User: The target is the bleomycin resistance protein from Flavobacteriaceae.

Target sequence: MKITKQFLQVHPVLAVKDVTAAIGFYVHNLGFTLAFADDTKEPRYAGVRRDSVEIHLQWHDASEWQYGIDRPMLRFVIADTEALFNEYKTKGVFHEDTQLRETAWHTKEFAFYDLDRNGLTFYEDL

Starting binder: GDDDDLSGFEAATKPDPEMDAKLKEAFDKLLALAKELAKDPDLPEDEAFAIVMEEKAKLMPKGARKYDRRMFLHHLTKRFEQVMEARRERLAQ

Here is the predicted structure of the unmutated complex.
């Protein structure tokens, strides 16, 4: 058997104002696990992982935020969005418009922002 | 530019039942078209996709939100690829 795939995974790097706070959000509110951090006391770069998904968190200081930092919208493909929605709705992470939506393109999905307004969308093909 | 606006993301979480119904009707018609085109084993996949995209331009509701248009395109493309994968499996047997 011959393995021919070249692209195995990607690690998005998200801009955050406070890496310690961002770790707390992903680990304690979203059920991720800390994968690594460059420092135990004042990290400026860290990784968080849940299942096969890994996200990196990169510190940006106040001057960079003053001029605007583009924030991505991540679209996570989820095996059971209703279960994940129910897990998250008790964590205080939703904004007022967050709801589990059945879309015209045959998905279930919901979305909210992290602490730094990075967009997090979670969807399941129906 | 207009396309880097975060309001598109936030709009995607807000219900618009009338627009959602129009989008669903259009999506279902395009998926049915893809399945019909897949019945012709001699029609190249890229040609079939071009036909679906031309019809999409005609069926897309005016005023659909940017997020919805992007997701519609993405998922239509994915479903089209699934339809063609099923055809490839049938033809290989």
């Amino acid at each position: 058997m011959k393995i021919t795939k070249q692209f195995l995974q990607v690690h998005p790097v998200l801009a955050v104002k406070d890496v310690t706070a961002a770790i707390g959000f992903y680990v304690h509110n979203l059920g991720f696990t800390l994968a690594f951090a460059d420092d135990t006391k004042e990290p400026r770069y860290a990784g968080v992982r849940r299942d096969s998904v890994e996200i990196h968190l990169q510190w940006h200081d106040a001057s960079e935020w003053q001029y605007g930092i583009d924030r991505p919208m991540l679209r996570f493909v989820i095996a059971d969005t209703e279960a994940l929605f129910n897990e998250y709705k008790t964590k205080g992470v939703f904004h007022e418009d967050t709801q589990l939506r059945e879309t015209a393109w045959h998905t279930k999905e919901f979305a909210f922002y992290d602490l730094d307004r990075n967009g997090l969308t979670f969807y399941e093909d129906l | 530019g207009d396309d880097d606006d975060l309001s598109g993301f936030e709009a995607a979480t807000k219900p618009d039942p009338e627009m959602d119904a129009k989008l669903k009707e259009a999506f279902d018609k395009l998926l049915a078209l893809a399945k019909e085109l897949a019945k012709d084993p001699d029609l190249p996949e890229d040609e079939a996709f071009a036909i679906v995209m031309e019809e999409k331009a005609k069926l897309m509701p005016k005023g659909a939100r940017k997020y919805d248009r992007r997701m519609f395109l993405h998922h239509l493309t994915k479903r089209f690829e699934q339809v063609m994968e099923a055809r490839r499996e049938r033809l290989a047997q």

Expert: All structures and outcomes here are computed predictions, and none has been measured in an experiment.

User: The binder's loop residue Pro15 only grazes the target's Gln99. Does P15R make a better or a worse binder?

Expert: Neither; it is predicted to stay comparable, so the starting design remains the running best. Arg15 rests against the target's Arg101, bringing like charges together, and the binder's Asp20 loses its salt bridge to that residue. The added contact may offset the poorer electrostatics.

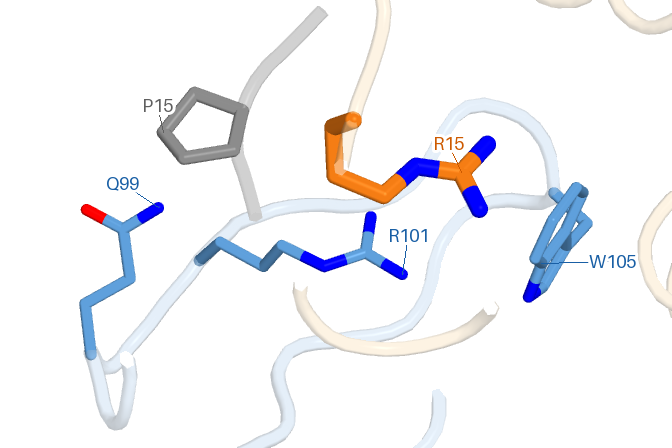
P15R near the target's Gln99, Arg101 and Trp105, with the old side chain gray, the new one orange and target residues blue. In every panel, a dashed line is a polar contact in that particular model; the description keeps to bonds found in a majority of the models.

User: The binder's Leu6 brushes the target's Tyr113. In helix 2, Phe27 lies against the target's Trp105 and His106, and Asp28 hydrogen-bonds to that histidine. Should we expect L6T/F27L/D28I to improve things?

Expert: No, expect a decline. Thr6 and Leu27 keep similar contacts, but Ile28 cannot make the hydrogen bond, and the binder's His75 and Arg79 also lose hydrogen bonds. These polar losses may be the cost, though no swap can be singled out.

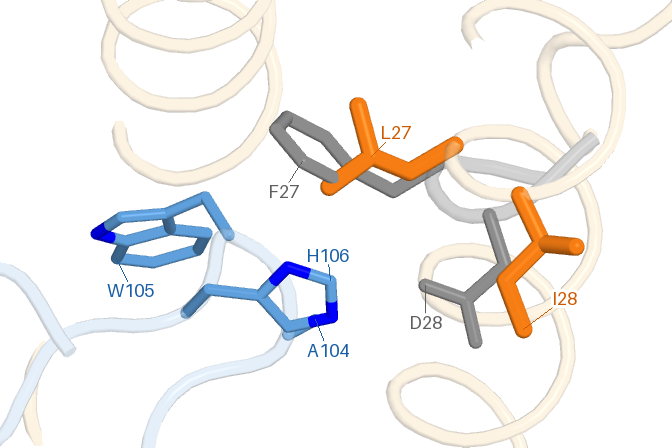
F27L and D28I beside the target's Ala104, Trp105 and His106.

User: The binder's His75, in helix 4, hydrogen-bonds to the target's Arg75 and touches its Trp105, Thr107 and Tyr123. Is the H75R mutant better than the running best?

Expert: No, it is predicted to be poorer. The new arginine forms a salt bridge with the target's Asp125, but the binder's Lys78 loses its own. The hydrogen bond and the Tyr123 contact go too. Histidine probably suits this spot because it can both pack and accept a hydrogen bond.

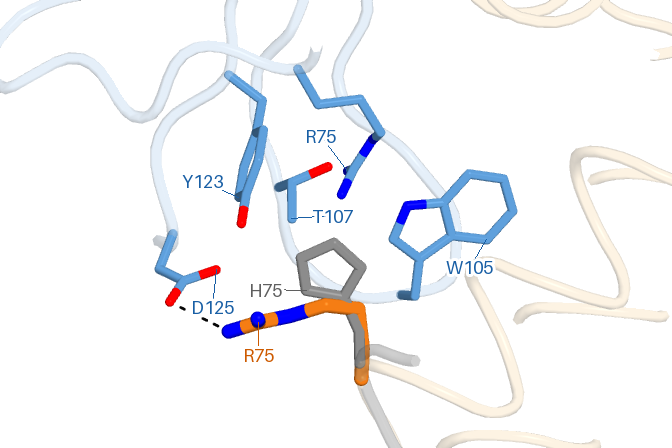
H75R among the target's Arg75, Trp105, Thr107, Tyr123 and Asp125.

User: The binder's Leu23 skims the target's Ala104, Lys78 pairs with its Asp125, and Arg79 hydrogen-bonds to the backbone of its His106 and Leu126. Does L23V/K78M/R79L help or hurt?

Expert: It is predicted to hurt. Val23 sits closer to Ala104, but Met78 touches Asp125 without a salt bridge, and Leu79 hardly reaches His106. This part of the target seems to prefer polar partners, though the swaps are not separated.

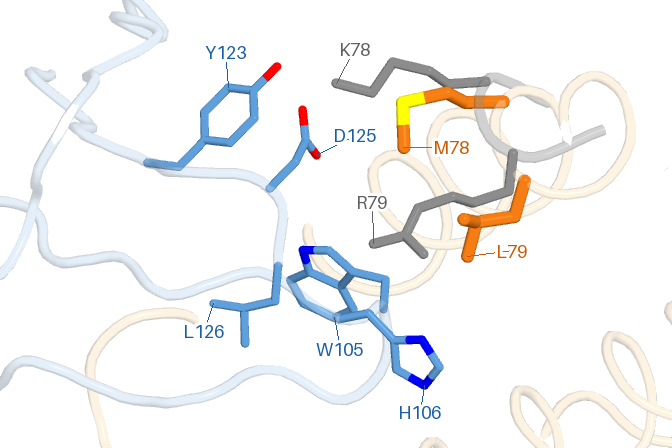
R79L and K78M near the target's His106, Asp125 and Leu126.

User: The binder's Thr13, in helix 1, rests on the target's Asp97 and Ala111. If we introduce T13L, should the binder improve?

Expert: Yes, a large improvement is expected, and this becomes the running best. Leu13 fits against the target's His95, Ala111 and Tyr113. A larger nonpolar side chain probably fills the space beside those rings better than threonine, outweighing a hydrogen bond lost between the binder's Tyr67 and the target's Glu109.

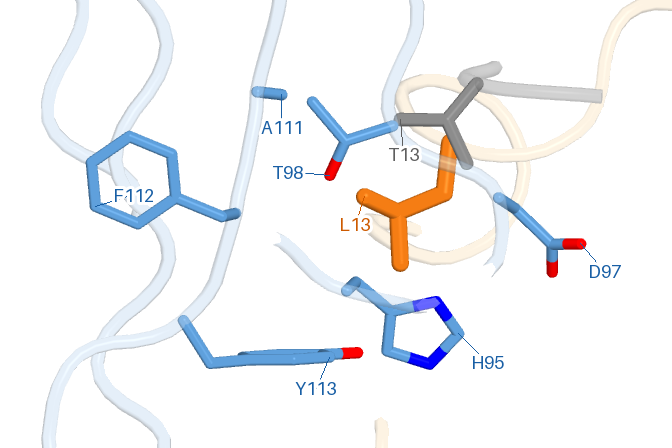
T13L among the target's His95, Asp97, Ala111 and Tyr113.

User: The binder's Phe9 now nestles among the target's Met73, Ala111, Phe112, Tyr113, Gly119 and Leu120. Phe27 meets the target's Trp105 and His106, and Lys78 its Asp125. Does F9Y/F27M/K78T beat the running best?

Expert: No, it is predicted to be far poorer. Tyr9 adds hydrogen bonds to the target's Leu120 and Thr121 but leaves Phe112, Met27 loses His106, and Thr78 loses the salt bridge. The new bonds apparently cannot make up for these combined losses.

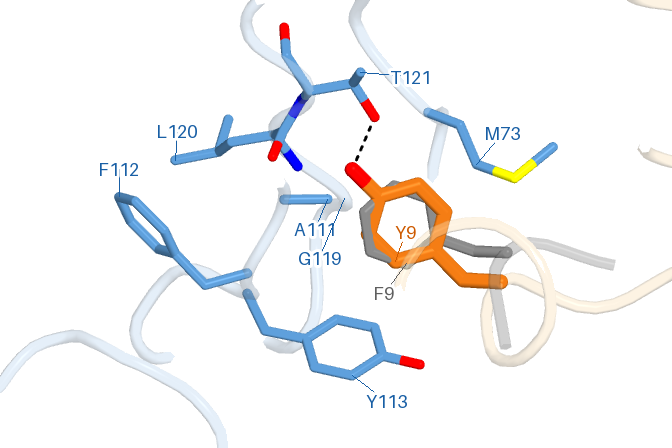
F9Y among the target's Met73, Phe112, Tyr113, Leu120 and Thr121.

User: The binder's Ser7 touches the target's Met73, Lys14 touches its Asp97, and His75 hydrogen-bonds to its Arg75. Is S7T/K14L/H75F a better or a worse binder?

Expert: A worse one, by prediction. Thr7 loses its contact while Leu14 keeps it. Phe75 packs much as histidine does but cannot make the hydrogen bond, and the binder's Arg79 leaves the target's His106 for Asp125. A ring alone may not be enough at 75, although the other swaps could contribute.

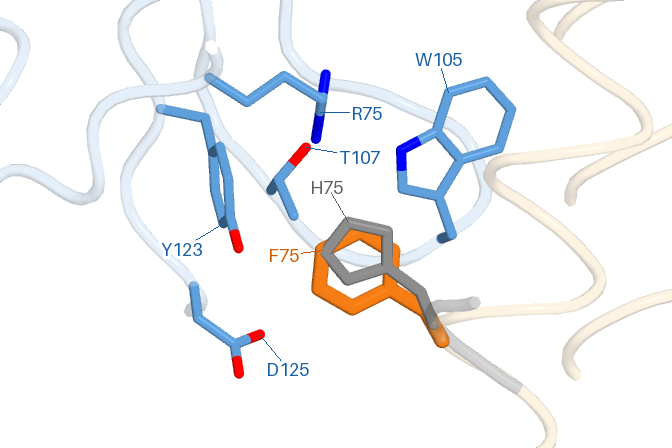
H75F among the target's Arg75, Trp105, Thr107, Tyr123 and Asp125.

User: The binder's Tyr67 touches the target's Met73 and hydrogen-bonds to its Arg75. Phe27 covers the target's Trp105 and His106, and Lys78 pairs with its Asp125. Should we expect a gain from F27L/Y67L/K78R?

Expert: No, expect a steep decline. Arg78 preserves the salt bridge, but Leu27 loses His106, and neither Leu67 nor the binder's His75 hydrogen-bonds to the target's Arg75. Thinner packing and an arginine stripped of these partners are both plausible causes.

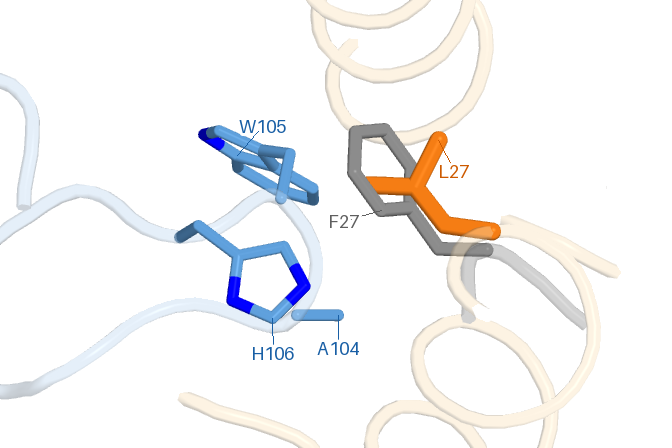
F27L beside the target's Ala104, Trp105 and His106.

User: The binder's Phe9 occupies the pocket by the target's Phe112 and Tyr113, Phe27 lies on its Trp105 and His106, and Phe72 just brushes that tryptophan. Is F9E/F27K/F72M better than the running best?

Expert: No, it is predicted to be far poorer. The complex has no reliable modelled arrangement, so there are no new contacts to describe. Placing charges on two largely nonpolar contact surfaces probably undermines both.

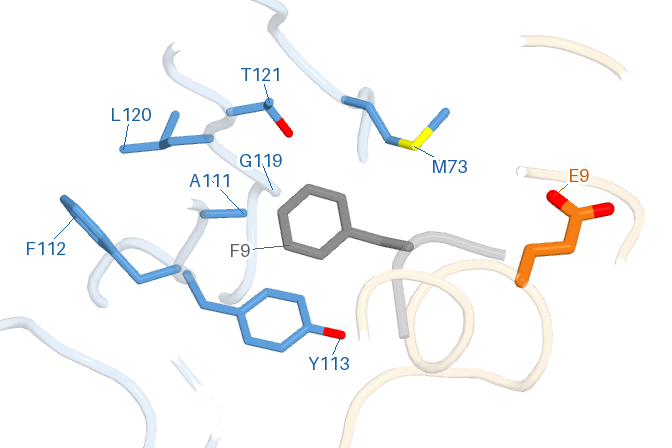
F9E laid onto the earlier design's pose, among the target's Met73, Ala111, Phe112 and Tyr113.

User: The binder's Asp68, in helix 4, leans on the target's Trp105. Does D68Y make a better or a worse binder?

Expert: A much worse one, the prediction says. Tyr68 still touches Trp105, and the contacts do not explain the drop. The ring may be too bulky, or the negative charge may help near the target's Arg101, which Asp68 pairs with in the starting design.

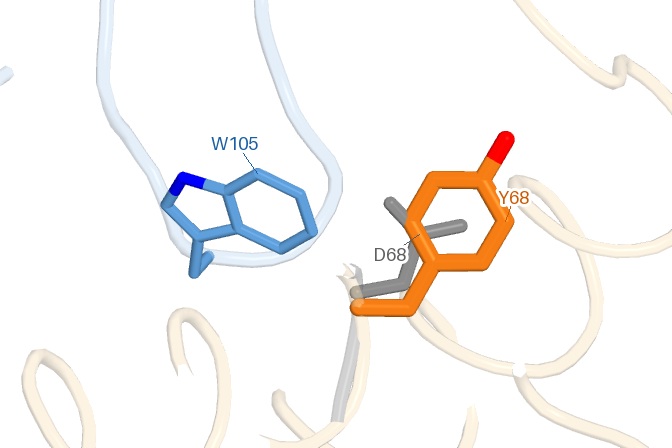
D68Y beside the target's Trp105.

User: With the binder's Phe9 in its pocket, Phe27 on the target's Trp105 and His106, and Asp68 on that same tryptophan, should F9I/F27Y/D68M bring an improvement?

Expert: No, a large decline is expected. Tyr27 and Met68 keep their partners, but Ile9 no longer reaches the target's Met73 or Leu120. The binder's Leu13 also loses the target's Tyr113, and Arg79 loses its hold on His106. An underfilled pocket could be responsible, as could replacing Asp68 again.

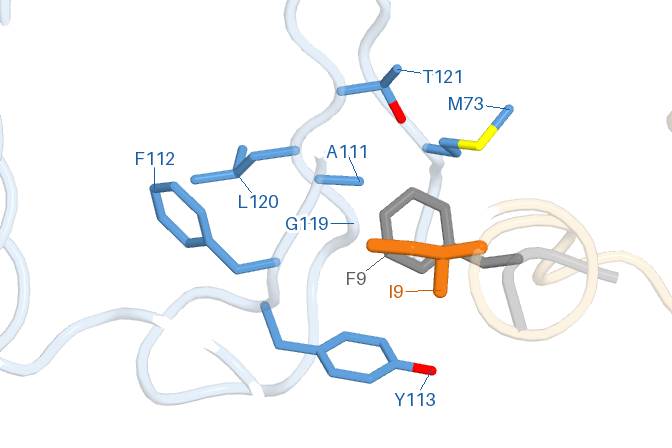
F9I among the target's Met73, Ala111, Phe112, Tyr113 and Leu120.

User: Starting again from the binder's pocket-bound Phe9, with Phe27 on the target's Trp105 and His106 and Phe72 at the edge of Trp105, does F9A/F27W/F72L outdo the running best?

Expert: No, it is predicted to fall far short. Ala9 retains only the target's Met73 and Tyr113. Trp27 and Leu72 keep similar contacts, but the binder's Asp28 and Tyr67 lose their hydrogen bonds. The emptied pocket is a likely contributor, though it is not tested alone.

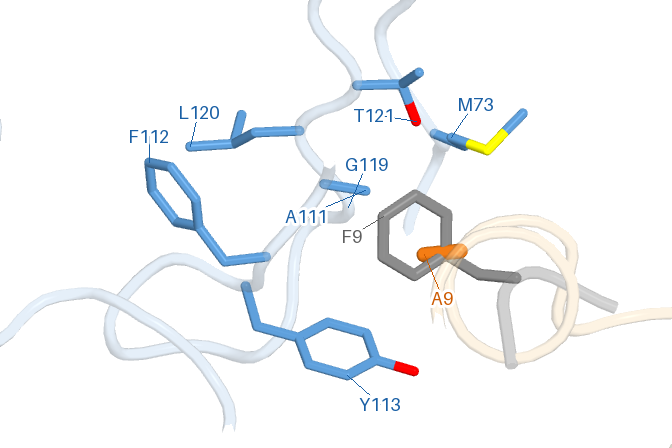
F9A among the target's Met73, Ala111, Phe112, Tyr113 and Leu120.

User: The binder's Pro15 now rests on the target's Gln99 and Arg101, while Val83 and Ala92 in helix 4 make no lasting contact. Is P15R/V83A/A92R a better or a worse binder?

Expert: It is predicted to be better, and becomes the running best, with Leu13 retained. Arg15 lies against Arg101 despite their like charges, and Ala83 and Arg92 stay off the target. The binder's Leu13 gains the target's Asp97 and Phe27 gains its Ala104, while Asp20 loses its salt bridge. The contacts give no clear explanation, and since P15R alone made little difference earlier, no single swap earns the credit.

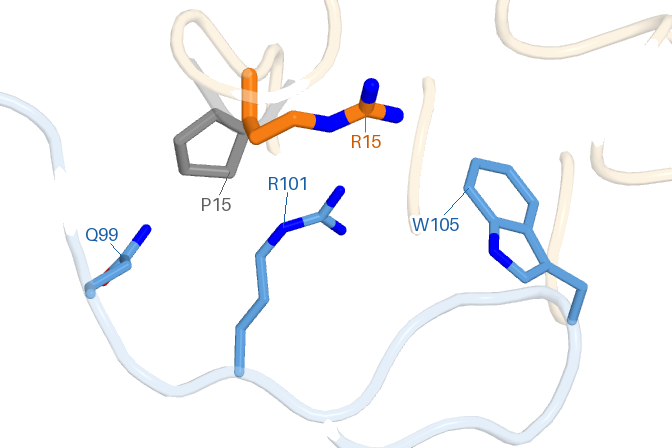
P15R near the target's Gln99, Arg101 and Trp105.

User: The binder's Phe27 now spans the target's Ala104, Trp105 and His106. If we introduce F27K alone, should the binder improve?

Expert: No, expect a sharp decline. The prediction cannot place this mutant on the target with confidence. A flexible, charged lysine is probably a poor substitute for a flat nonpolar ring against tryptophan and histidine, and this time the effect belongs to position 27 alone.

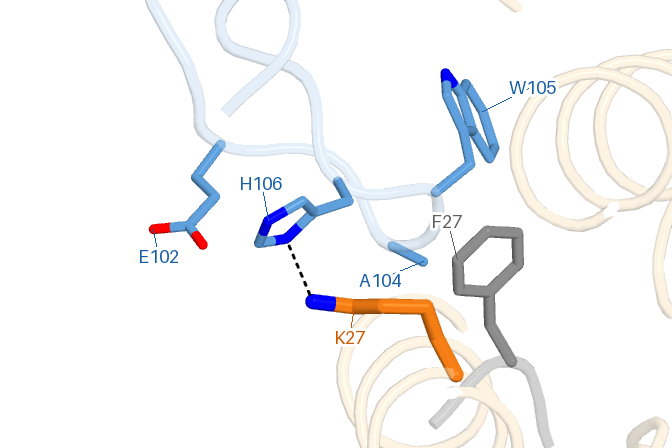
F27K near the target's Glu102, Ala104, Trp105 and His106.

User: The binder's Leu13 contacts the target's His95, Asp97, Ala111 and Tyr113. Is the L13K mutant better than the running best?

Expert: No, it is predicted to be much poorer. Lys13 forms a salt bridge with Asp97 but abandons the other partners, and the binder's Phe9 loses the target's Met73, Phe112 and Gly119. The charge pair seems worth less than the packing, which may also help seat Phe9.

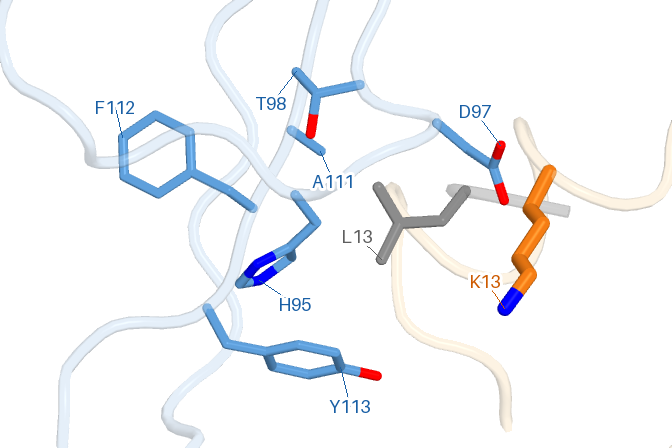
L13K among the target's His95, Asp97, Ala111 and Tyr113.

User: The binder's Leu13 sits between the target's His95 and Tyr113, His75 bonds to its Arg75 and touches its Tyr123, and Arg79 holds the backbone of its His106 and Leu126. Does L13M/H75L/R79Q help or hurt?

Expert: It is predicted to hurt greatly. Met13 loses Tyr113, Leu75 loses both the hydrogen bond and Tyr123, and Gln79 makes no lasting contact. Weakening helices 1 and 4 together probably accounts for the drop, with each swap's share unknown.

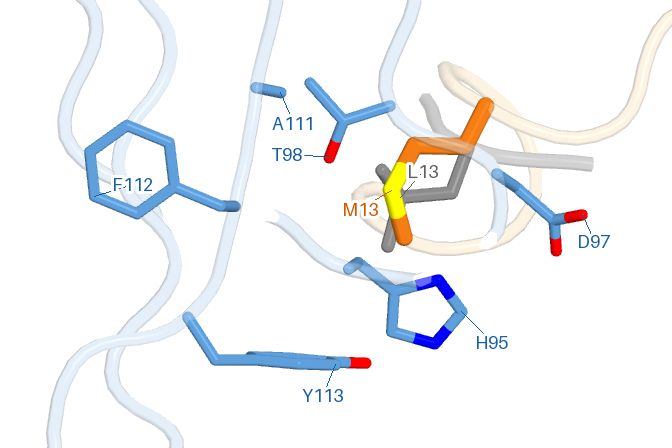
L13M among the target's His95, Asp97, Ala111 and Tyr113.

User: The binder's Glu85, in helix 4, has no regular contact with the target. Should we expect E85A to improve the binder?

Expert: No, expect no meaningful change, so the running best stands. Ala85 also stays clear of the target, which probably explains why the swap matters so little.

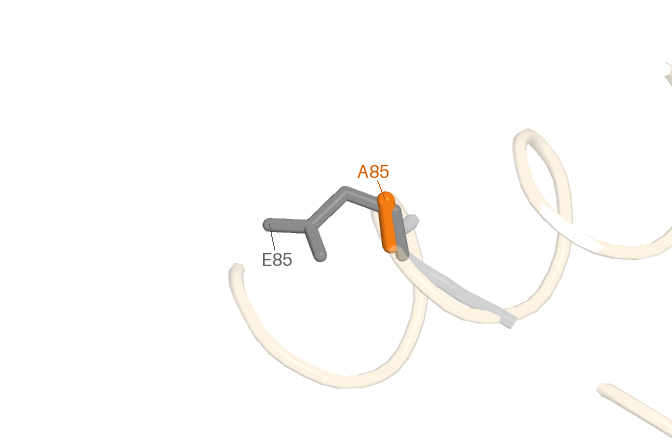
E85A, with no target residue near enough to be drawn.

User: Which design is best overall, and what does this target want from a binder?

Expert: The best carries T13L/P15R/V83A/A92R. It is predicted to be far better than the start, with a confidently modelled interface.

Its sequence: GDDDDLSGFEAALKRDPEMDAKLKEAFDKLLALAKELAKDPDLPEDEAFAIVMEEKAKLMPKGARKYDRRMFLHHLTKRFEQAMEARRERLRQ

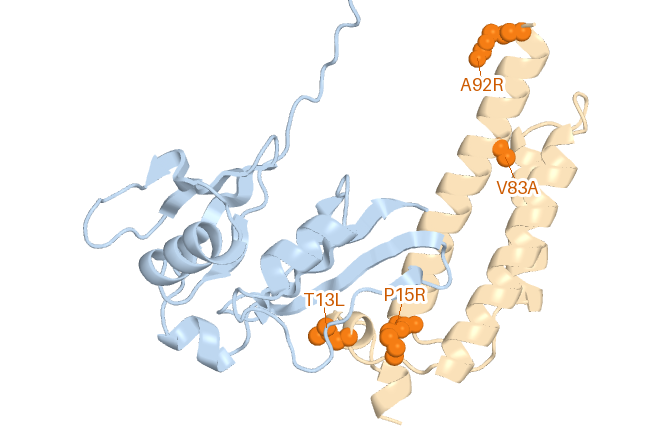
The whole final complex, with the target pale blue, the binder pale orange and side chains that differ from the start as orange spheres.

The predictions favor nonpolar packing from the binder's helices 1 and 2. Leucine at 13, against the target's His95, Ala111 and Tyr113, is the clearest single gain. They also favor phenylalanine at 9, in the neighboring pocket, and at 27, over the target's Trp105 and His106, although Phe9 is only ever swapped alongside other residues.

Elsewhere they favor polar partners: the binder's Asp28 for the target's His106, Tyr67 and His75 for the target's Arg75, a positive side chain at 78 for its Asp125, and Arg79 for the backbone of its His106 and Leu126. Of these, only His75 is tested alone. Aspartate at the binder's position 68 is also preferred, for reasons the contacts leave open.

The predictions argue against charges at the binder's positions 9, 13 and 27, a bulky ring at 68, and hydrophobic replacements for its hydrogen-bonding residues. A new salt bridge appears to be a poor trade when it costs well-fitted packing.